# Designing a minibinder for a HEAT repeat domain-containing protein from Hydrogenovibrio

Target sequence: MNLESTLNTWNGHPDDLKSIYRQFKIQPDFVMQLLPLLKQKQQRGASELLKIYLGNQGQLPEGSTISILKSLCVTQSWQTQENLLACLPFLHPYPKQQQAALVHFIHNALHSSHKSVSVLAEQAVAEYEQDFPDQPFSQFLSEEEKAMDDVADQKSNASQQMTASLF

Starting binder sequence: SPTATSAMLLGLMKEELEAAGDYNPDQKKRFDAWKKRFKVAKKQHDAGPTDEIEKKLEVLWKEALELAQEIVIQN

Backbone model:
């Protein structure tokens, strides 16, 4: 039974996915079976398996980073987005060819209604800027977004000043 | 809108689509036409951004994204 068929029958429960991971991680073509599923209906389960694999120091075949980053523009769920954001620290260096896809993905994720996604997106800005220091992420923000960020920074500074005065 | 259709992001998308390389004839025709429209819209935006030009950039962004998605799905 292949990974695609197994993920088609997955019930969405994390414990069952861990069992799928243990079954398939020993196969020599595990990553090659996994990557095409990131752009298909199985992407939620596939992206979580990728996260587990990379978190367990799994190595990627040549070309895998490009394939993973190409899938960013076809994500269909916030859970897939969350999982792929968690994978980004393992994918350095980011290819220049995929810079637009990466910026677009992170920008959308910063505005997610799901806090777990938007928090990971803030970390992903730092990962992006590690590889593209001459093109900081703020260059892609609108003037309205920059103004909102300035207000948020001022509120955080004022809160820190009030806390310091209580000591 | 927070998705910002900035000319800079469109320029990066143009570079990504240039490097993709594996177009069918319809996609190649669409990308070639898109590049001509982007070049004109960018010159207009550089000369003086207006709401109308910003809307043109947003349309160009959505078209480029759709093309990128099609290429990803077919490969």
């Amino acid at each position: 039974m292949n990974l695609e068929s197994t993920l088609n029958t997955w019930n969405g429960h994390p414990d069952d996915l861990k069992s799928i991971y243990r079954q398939f991680k020993i196969q020599p073509d595990f990553v090659m079976q996994l990557l095409p599923l990131l752009k298909q209906k199985q992407q939620r389960g596939a992206s979580e398996l990728l996260k587990i694999y990379l978190g367990n120091q799994g190595q990627l075949p040549e070309g895998s980073t490009i394939s993973i980053l190409k899938s960013l523009c076809v994500t269909q769920s916030w859970q897939t987005q969350e999982n792929l954001l968690a994978c980004l620290p393992f994918l350095h260096p980011y290819p220049k060819q995929q810079q637009a896809a990466l910026v677009h993905f992170i920008h959308n994720a910063l505005h997610s209604s799901h806090k777990s996604v938007s928090v990971l997106a803030e970390q992903a800005v730092a990962e992006y800027e590690q590889d593209f220091p001459d093109q900081p992420f703020s260059q892609f923000l609108s003037e309205e977004e920059k103004a909102m960020d300035d207000v948020a920074d001022q509120k955080s500074n004022a809160s820190q000043q009030m806390t310091a005065s209580l000591f | 809108s927070p998705t910002a259709t900035s000319a800079m992001l469109l320029g990066l998308m143009k570079e990504e689509l240039e490097a993709a390389g594996d177009y069918n004839p319809d996609q190649k025709k669409r990308f070639d036409a898109w590049k001509k429209r982007f070049k004109v819209a960018k010159k207009q935006h550089d000369a003086g951004p207006t709401d109308e030009i910003e809307k043109k950039l947003e349309v160009l962004w959505k078209e480029a994204l759709e093309l990128a998605q099609e290429i990803v799905i077919q490969n």

Every structure and binding outcome described here is predicted by computation, not measured.

## G11I + Y23L + F38Y

Against the starting binder, which is the initial reference, G11I + Y23L + F38Y is computed to be strongly unfavorable. None of these positions, in helix 1, a loop and helix 2, steadily touches the target, so contacts do not explain why the candidate has no reliable binding arrangement.

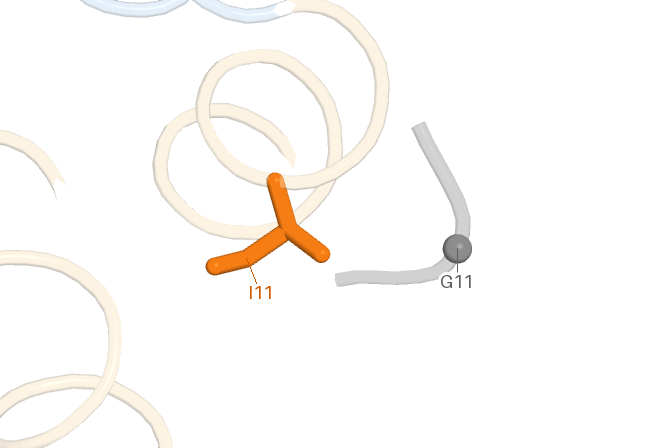
The binder at G11I, with old side chains gray, new ones orange and target residues blue, though none is close enough to appear here. In every panel, a dashed line is a polar contact in that particular model; the description keeps to bonds found in a majority of the models.

## M13A + D51E + I73R

M13A + D51E + I73R is also computed to be highly unfavorable. Binder M13 only grazes target A100, D51 has no lasting contact, and I73, in helix 3, rests against target V74. The new placement is uncertain, and no single change can be blamed.

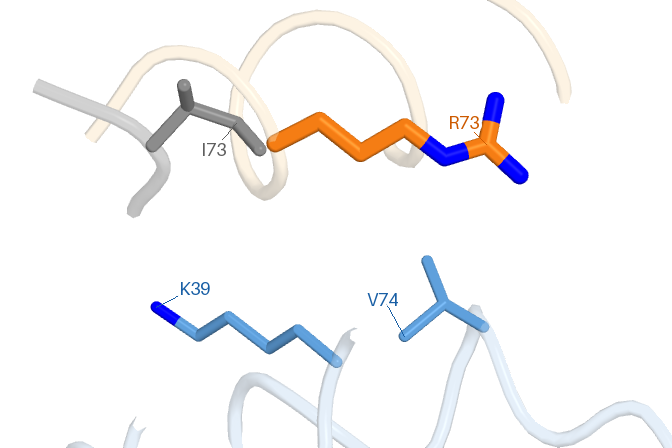
I73R with target K39 and V74.

## M8Y + A19L + Q69M

The combination M8Y + A19L + Q69M is computed to be very unfavorable. In the reference, binder M8 lies against target Q139 and F140, A19 meets Q97, and Q69 hydrogen-bonds to the C73 backbone. Methionine cannot replace that amide bond, which may help explain the unresolved docking.

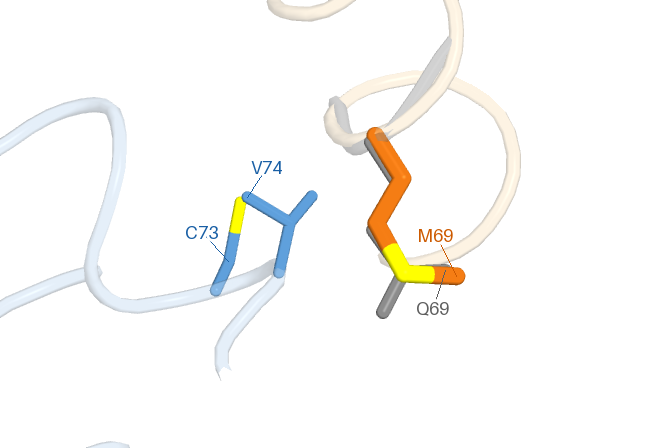
Q69M with target C73 and V74.

## P2S + A4S + S6Y

At the start of helix 1, P2S + A4S + S6Y is computed to be sharply unfavorable. Binder P2 and A4 brush target H107 and E145, and S6 brushes F140. No replacement holds a steady contact, although such faint losses hardly explain the large effect.

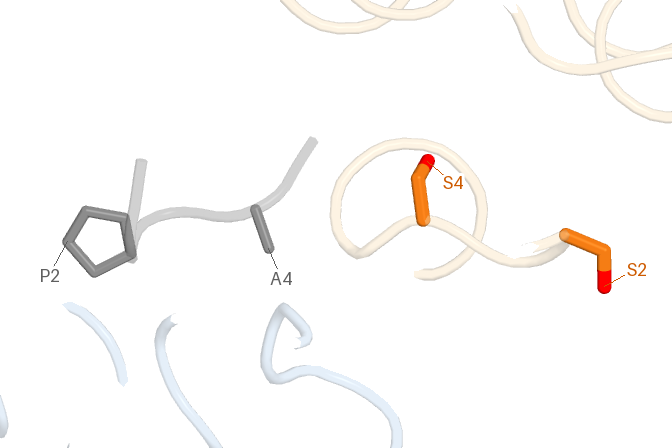
P2S and A4S, with no target residue near enough to draw.

## E16M + W61S + Q69Y

E16M + W61S + Q69Y is computed to be unfavorable by a wide margin, with no dependable placement. It removes the side chains of binder E16 and Q69, which hydrogen-bond to the target backbone at A101 and C73, and the W61 ring that leans on target H104. Any of these losses could contribute.

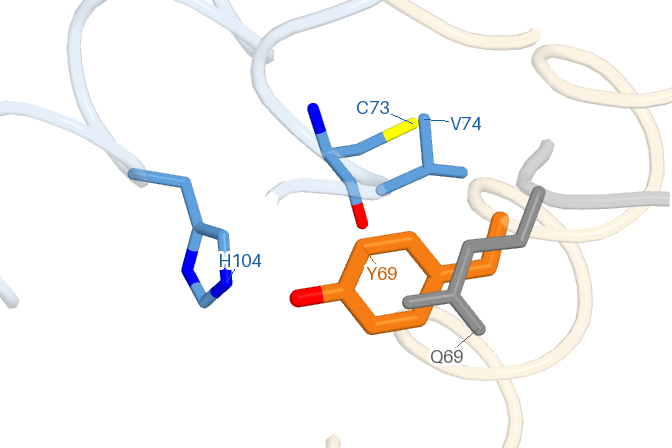
Q69Y with target C73, V74 and H104.

## T3S + L9V + V72A

Shrinking three side chains with T3S + L9V + V72A is computed to be strongly unfavorable. Binder T3 is peripheral, but L9 nestles against target V103 and F140, and V72 against K39, K70 and V74. The candidate cannot be positioned reliably, perhaps because it fills these surfaces less well.

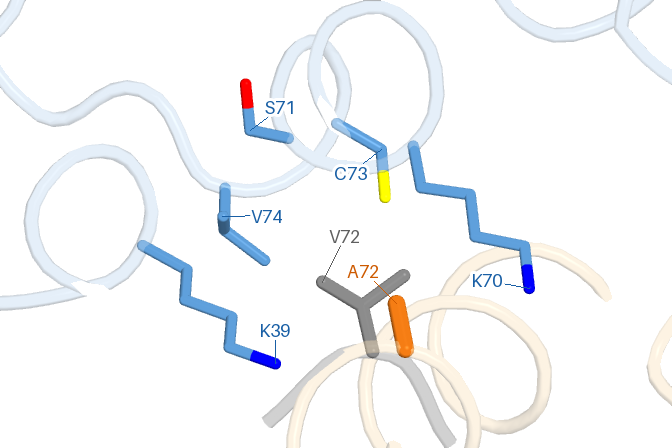
V72A with target K39, K70, S71, C73 and V74.

## L65A + Q69M

The helix 3 pair L65A + Q69M is computed to be very unfavorable. Alanine offers less surface than the leucine touching target H104, and methionine again lacks the amide that bonds to target C73. Both may contribute to the uncertain docking.

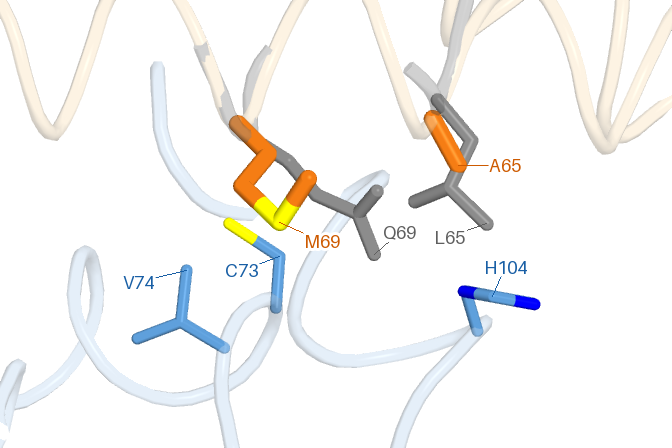
L65A and Q69M with target C73, V74 and H104.

## T3V + M13H + W61N

For T3V + M13H + W61N, the computed outcome is highly unfavorable, with no settled placement. Binder T3 and M13 make only glancing contacts, while W61 lies against target H104. The changes' separate effects are unknown, and the starting binder remains the reference.

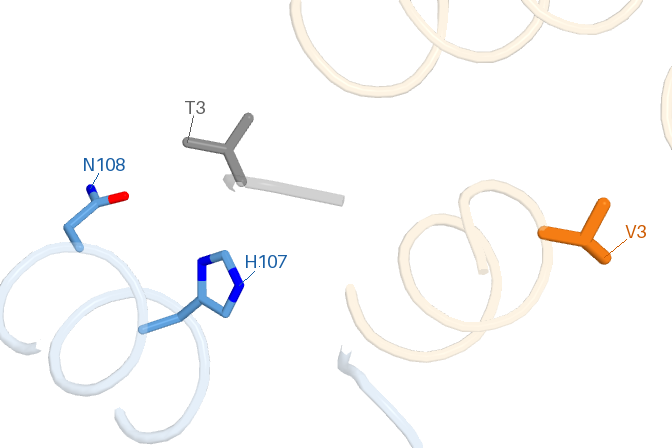
T3V with target H107 and N108.

## A20E + I73R

A20E + I73R is computed to be strongly favorable and becomes the reference. Binder A20, in helix 1, has no steady partner, whereas the longer, negatively charged E20 forms a salt bridge with target K70. Binder R73 keeps the contact with target V74, probably through its nonpolar stem, although binder V72 loses a backbone hydrogen bond to target K39. The salt bridge is a plausible source of the gain, but A20E is not tested alone.

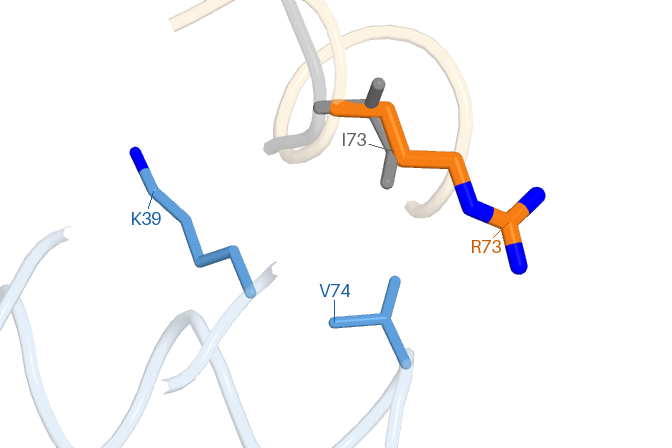
I73R with target K39 and V74.

## A19E + H45Y

Against the new reference, A19E + H45Y is computed to be sharply unfavorable. Glutamate replaces the small methyl group touching target Q97, while binder H45, in helix 2, has no steady target contact. The docking becomes unreliable, and either change could be responsible.

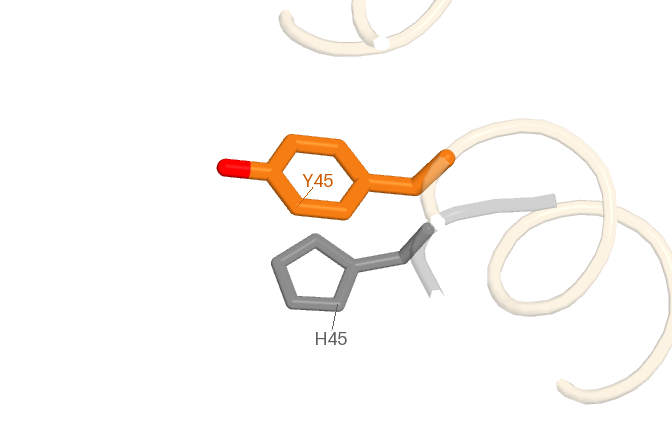
H45Y, with no target residue close enough to show.

## M13A + F38Y + A64V

M13A + F38Y + A64V is computed to be very unfavorable. Only binder M13 reaches target A100, and lightly; F38 and A64 have no lasting partners. Those contacts say little about why no clear placement emerges.

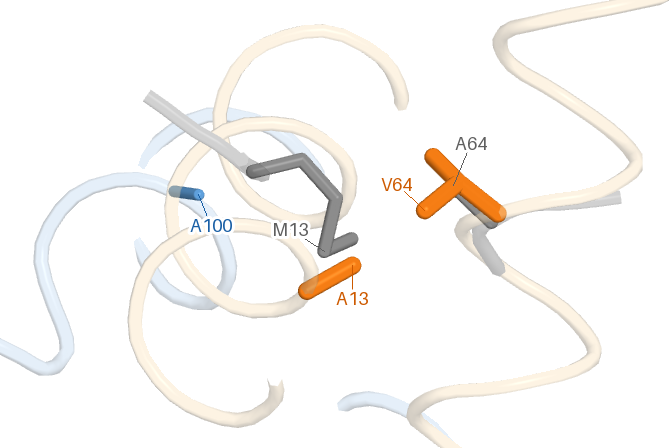
M13A and A64V with target A100.

## M13A + K39R

The computed effect of M13A + K39R is strongly unfavorable, again with uncertain docking. Binder K39, in helix 2, has no steady target contact, and arginine preserves its charge. Suspicion therefore falls on the shortened methionine, despite its slight contact with target A100.

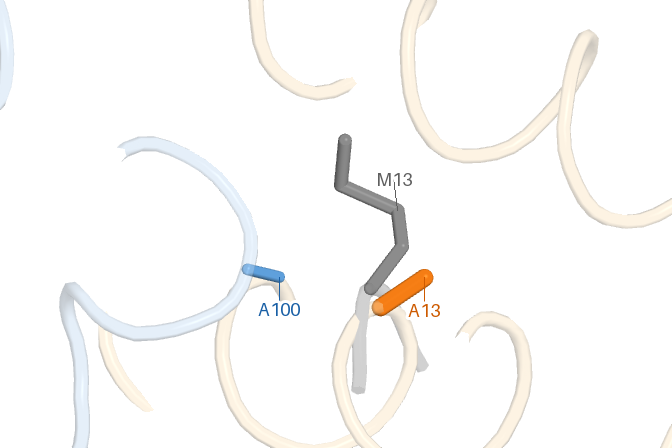
M13A with target A100.

## M13A + H45Y

M13A + H45Y is likewise computed to be highly unfavorable and cannot be placed dependably. It trims the light contact with target A100 and alters a position with no steady partner. Both changes appear in earlier unfavorable candidates, so neither can be singled out.

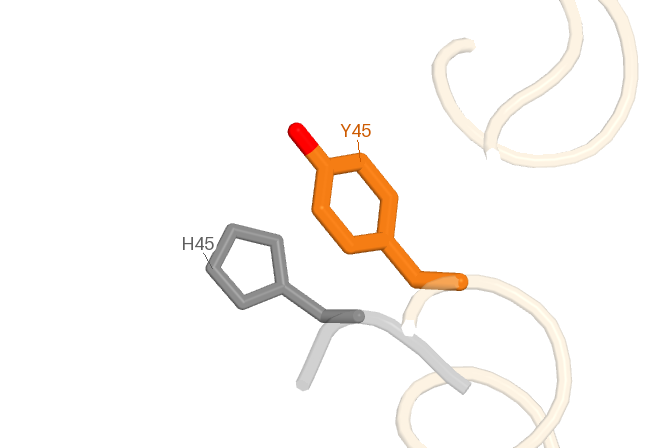
H45Y, drawn without any nearby target residue.

## M13A + Q44K + W61D

Combining M13A + Q44K + W61D is computed to be very unfavorable, leaving the docking unresolved. Binder Q44 has no lasting contact, while aspartate replaces the ring beside target H104 with a small charged group. M13A again confounds the interpretation.

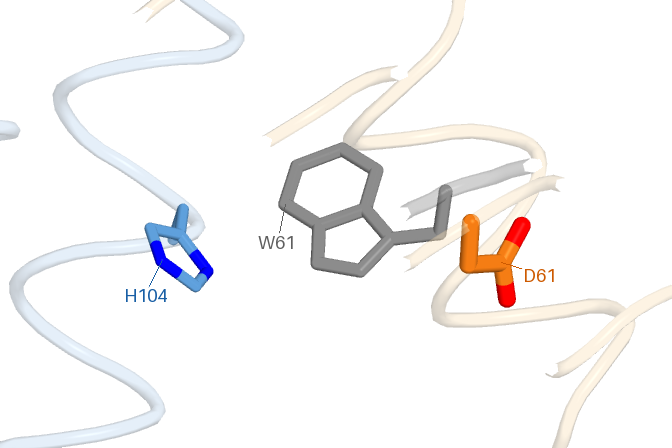
W61D with target H104.

## M13A + Y23L + F38Y

M13A + Y23L + F38Y is computed to be strongly unfavorable, with no trustworthy placement. Neither aromatic position steadily touches the target. Every candidate replacing binder M13 has fared badly, suggesting that it matters more than its contact implies, although it is never changed alone.

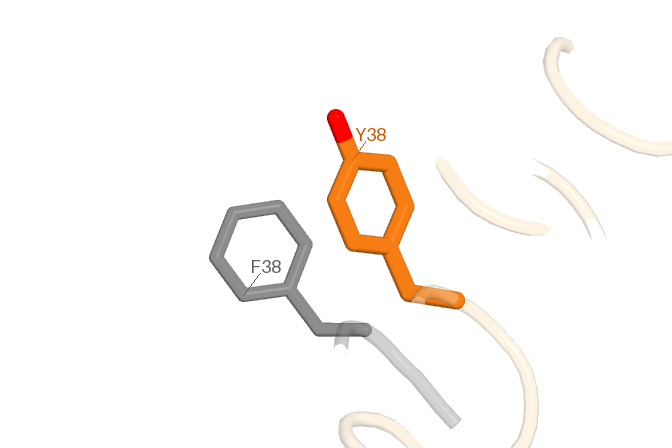
F38Y, with no target residue within drawing range.

## K14I + A19E + W61N

K14I + A19E + W61N is computed to be strongly favorable and is carried forward. Binder position 14 has no steady contact before or after, while positions 19 and 61 give up theirs with target Q97 and H104.

The binder instead shifts. Its S1 backbone now hydrogen-bonds to target S142, and its T5 rests on target H107 and hydrogen-bonds to E145. Binder M8 leaves target Q139, and binder L12 leaves Q99 and A100. The gain may come from this reseating of helix 1, but no single change can be credited. A19E and W61N both appear in unfavorable candidates, so neither ensures a benefit.

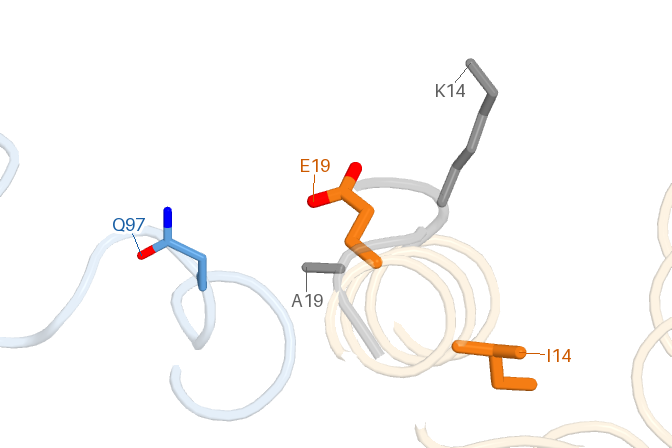
K14I and A19E with target Q97.

## What the predictions favor

The best design carries K14I + A19E + A20E + W61N + I73R. It is computed to be far more favorable than the starting binder, with a confidently predicted interface.

Final binder sequence: SPTATSAMLLGLMIEELEEEGDYNPDQKKRFDAWKKRFKVAKKQHDAGPTDEIEKKLEVLNKEALELAQEIVRQN

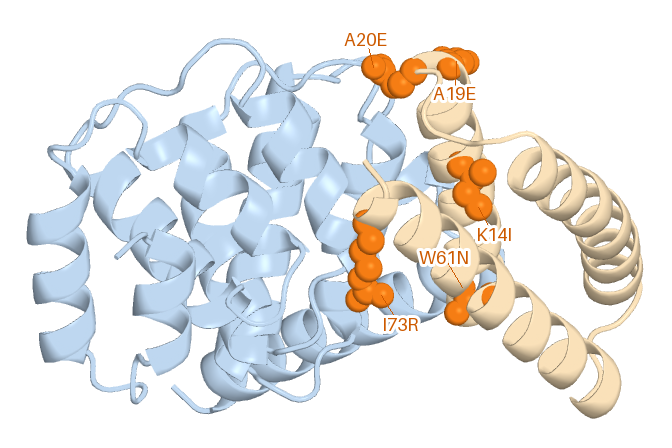
The final complex, with the target pale blue, the binder pale orange and changed side chains as orange spheres.

The predictions favor a binder whose helix 1 carries most of the interface. Its tip uses small polar residues: S1 and T5 hydrogen-bond around target S142, E144 and E145, and S6 bonds to H104. Binder P2 sits against target H111 and E145. Nonpolar side chains follow, with binder M8 and L9 on target F140, L9 and L10 on H104, and M13 against C73, A101 and H104.

Farther along, acidic side chains suit the target. Binder E16 bonds to the target backbone from Q99 to A101, while binder E20 and D22 form salt bridges with target K70. In helix 3, the Q69 amide bonds to the target C73 backbone, and binder V72 and R73 supply packing surface against target V74.

The predictions argue against shrinking binder L9, M13 or V72, or replacing the hydrogen-bonding groups of E16 and Q69, although all this evidence comes from combined changes. A large ring at binder position 61 is not required once helix 1 covers target H104.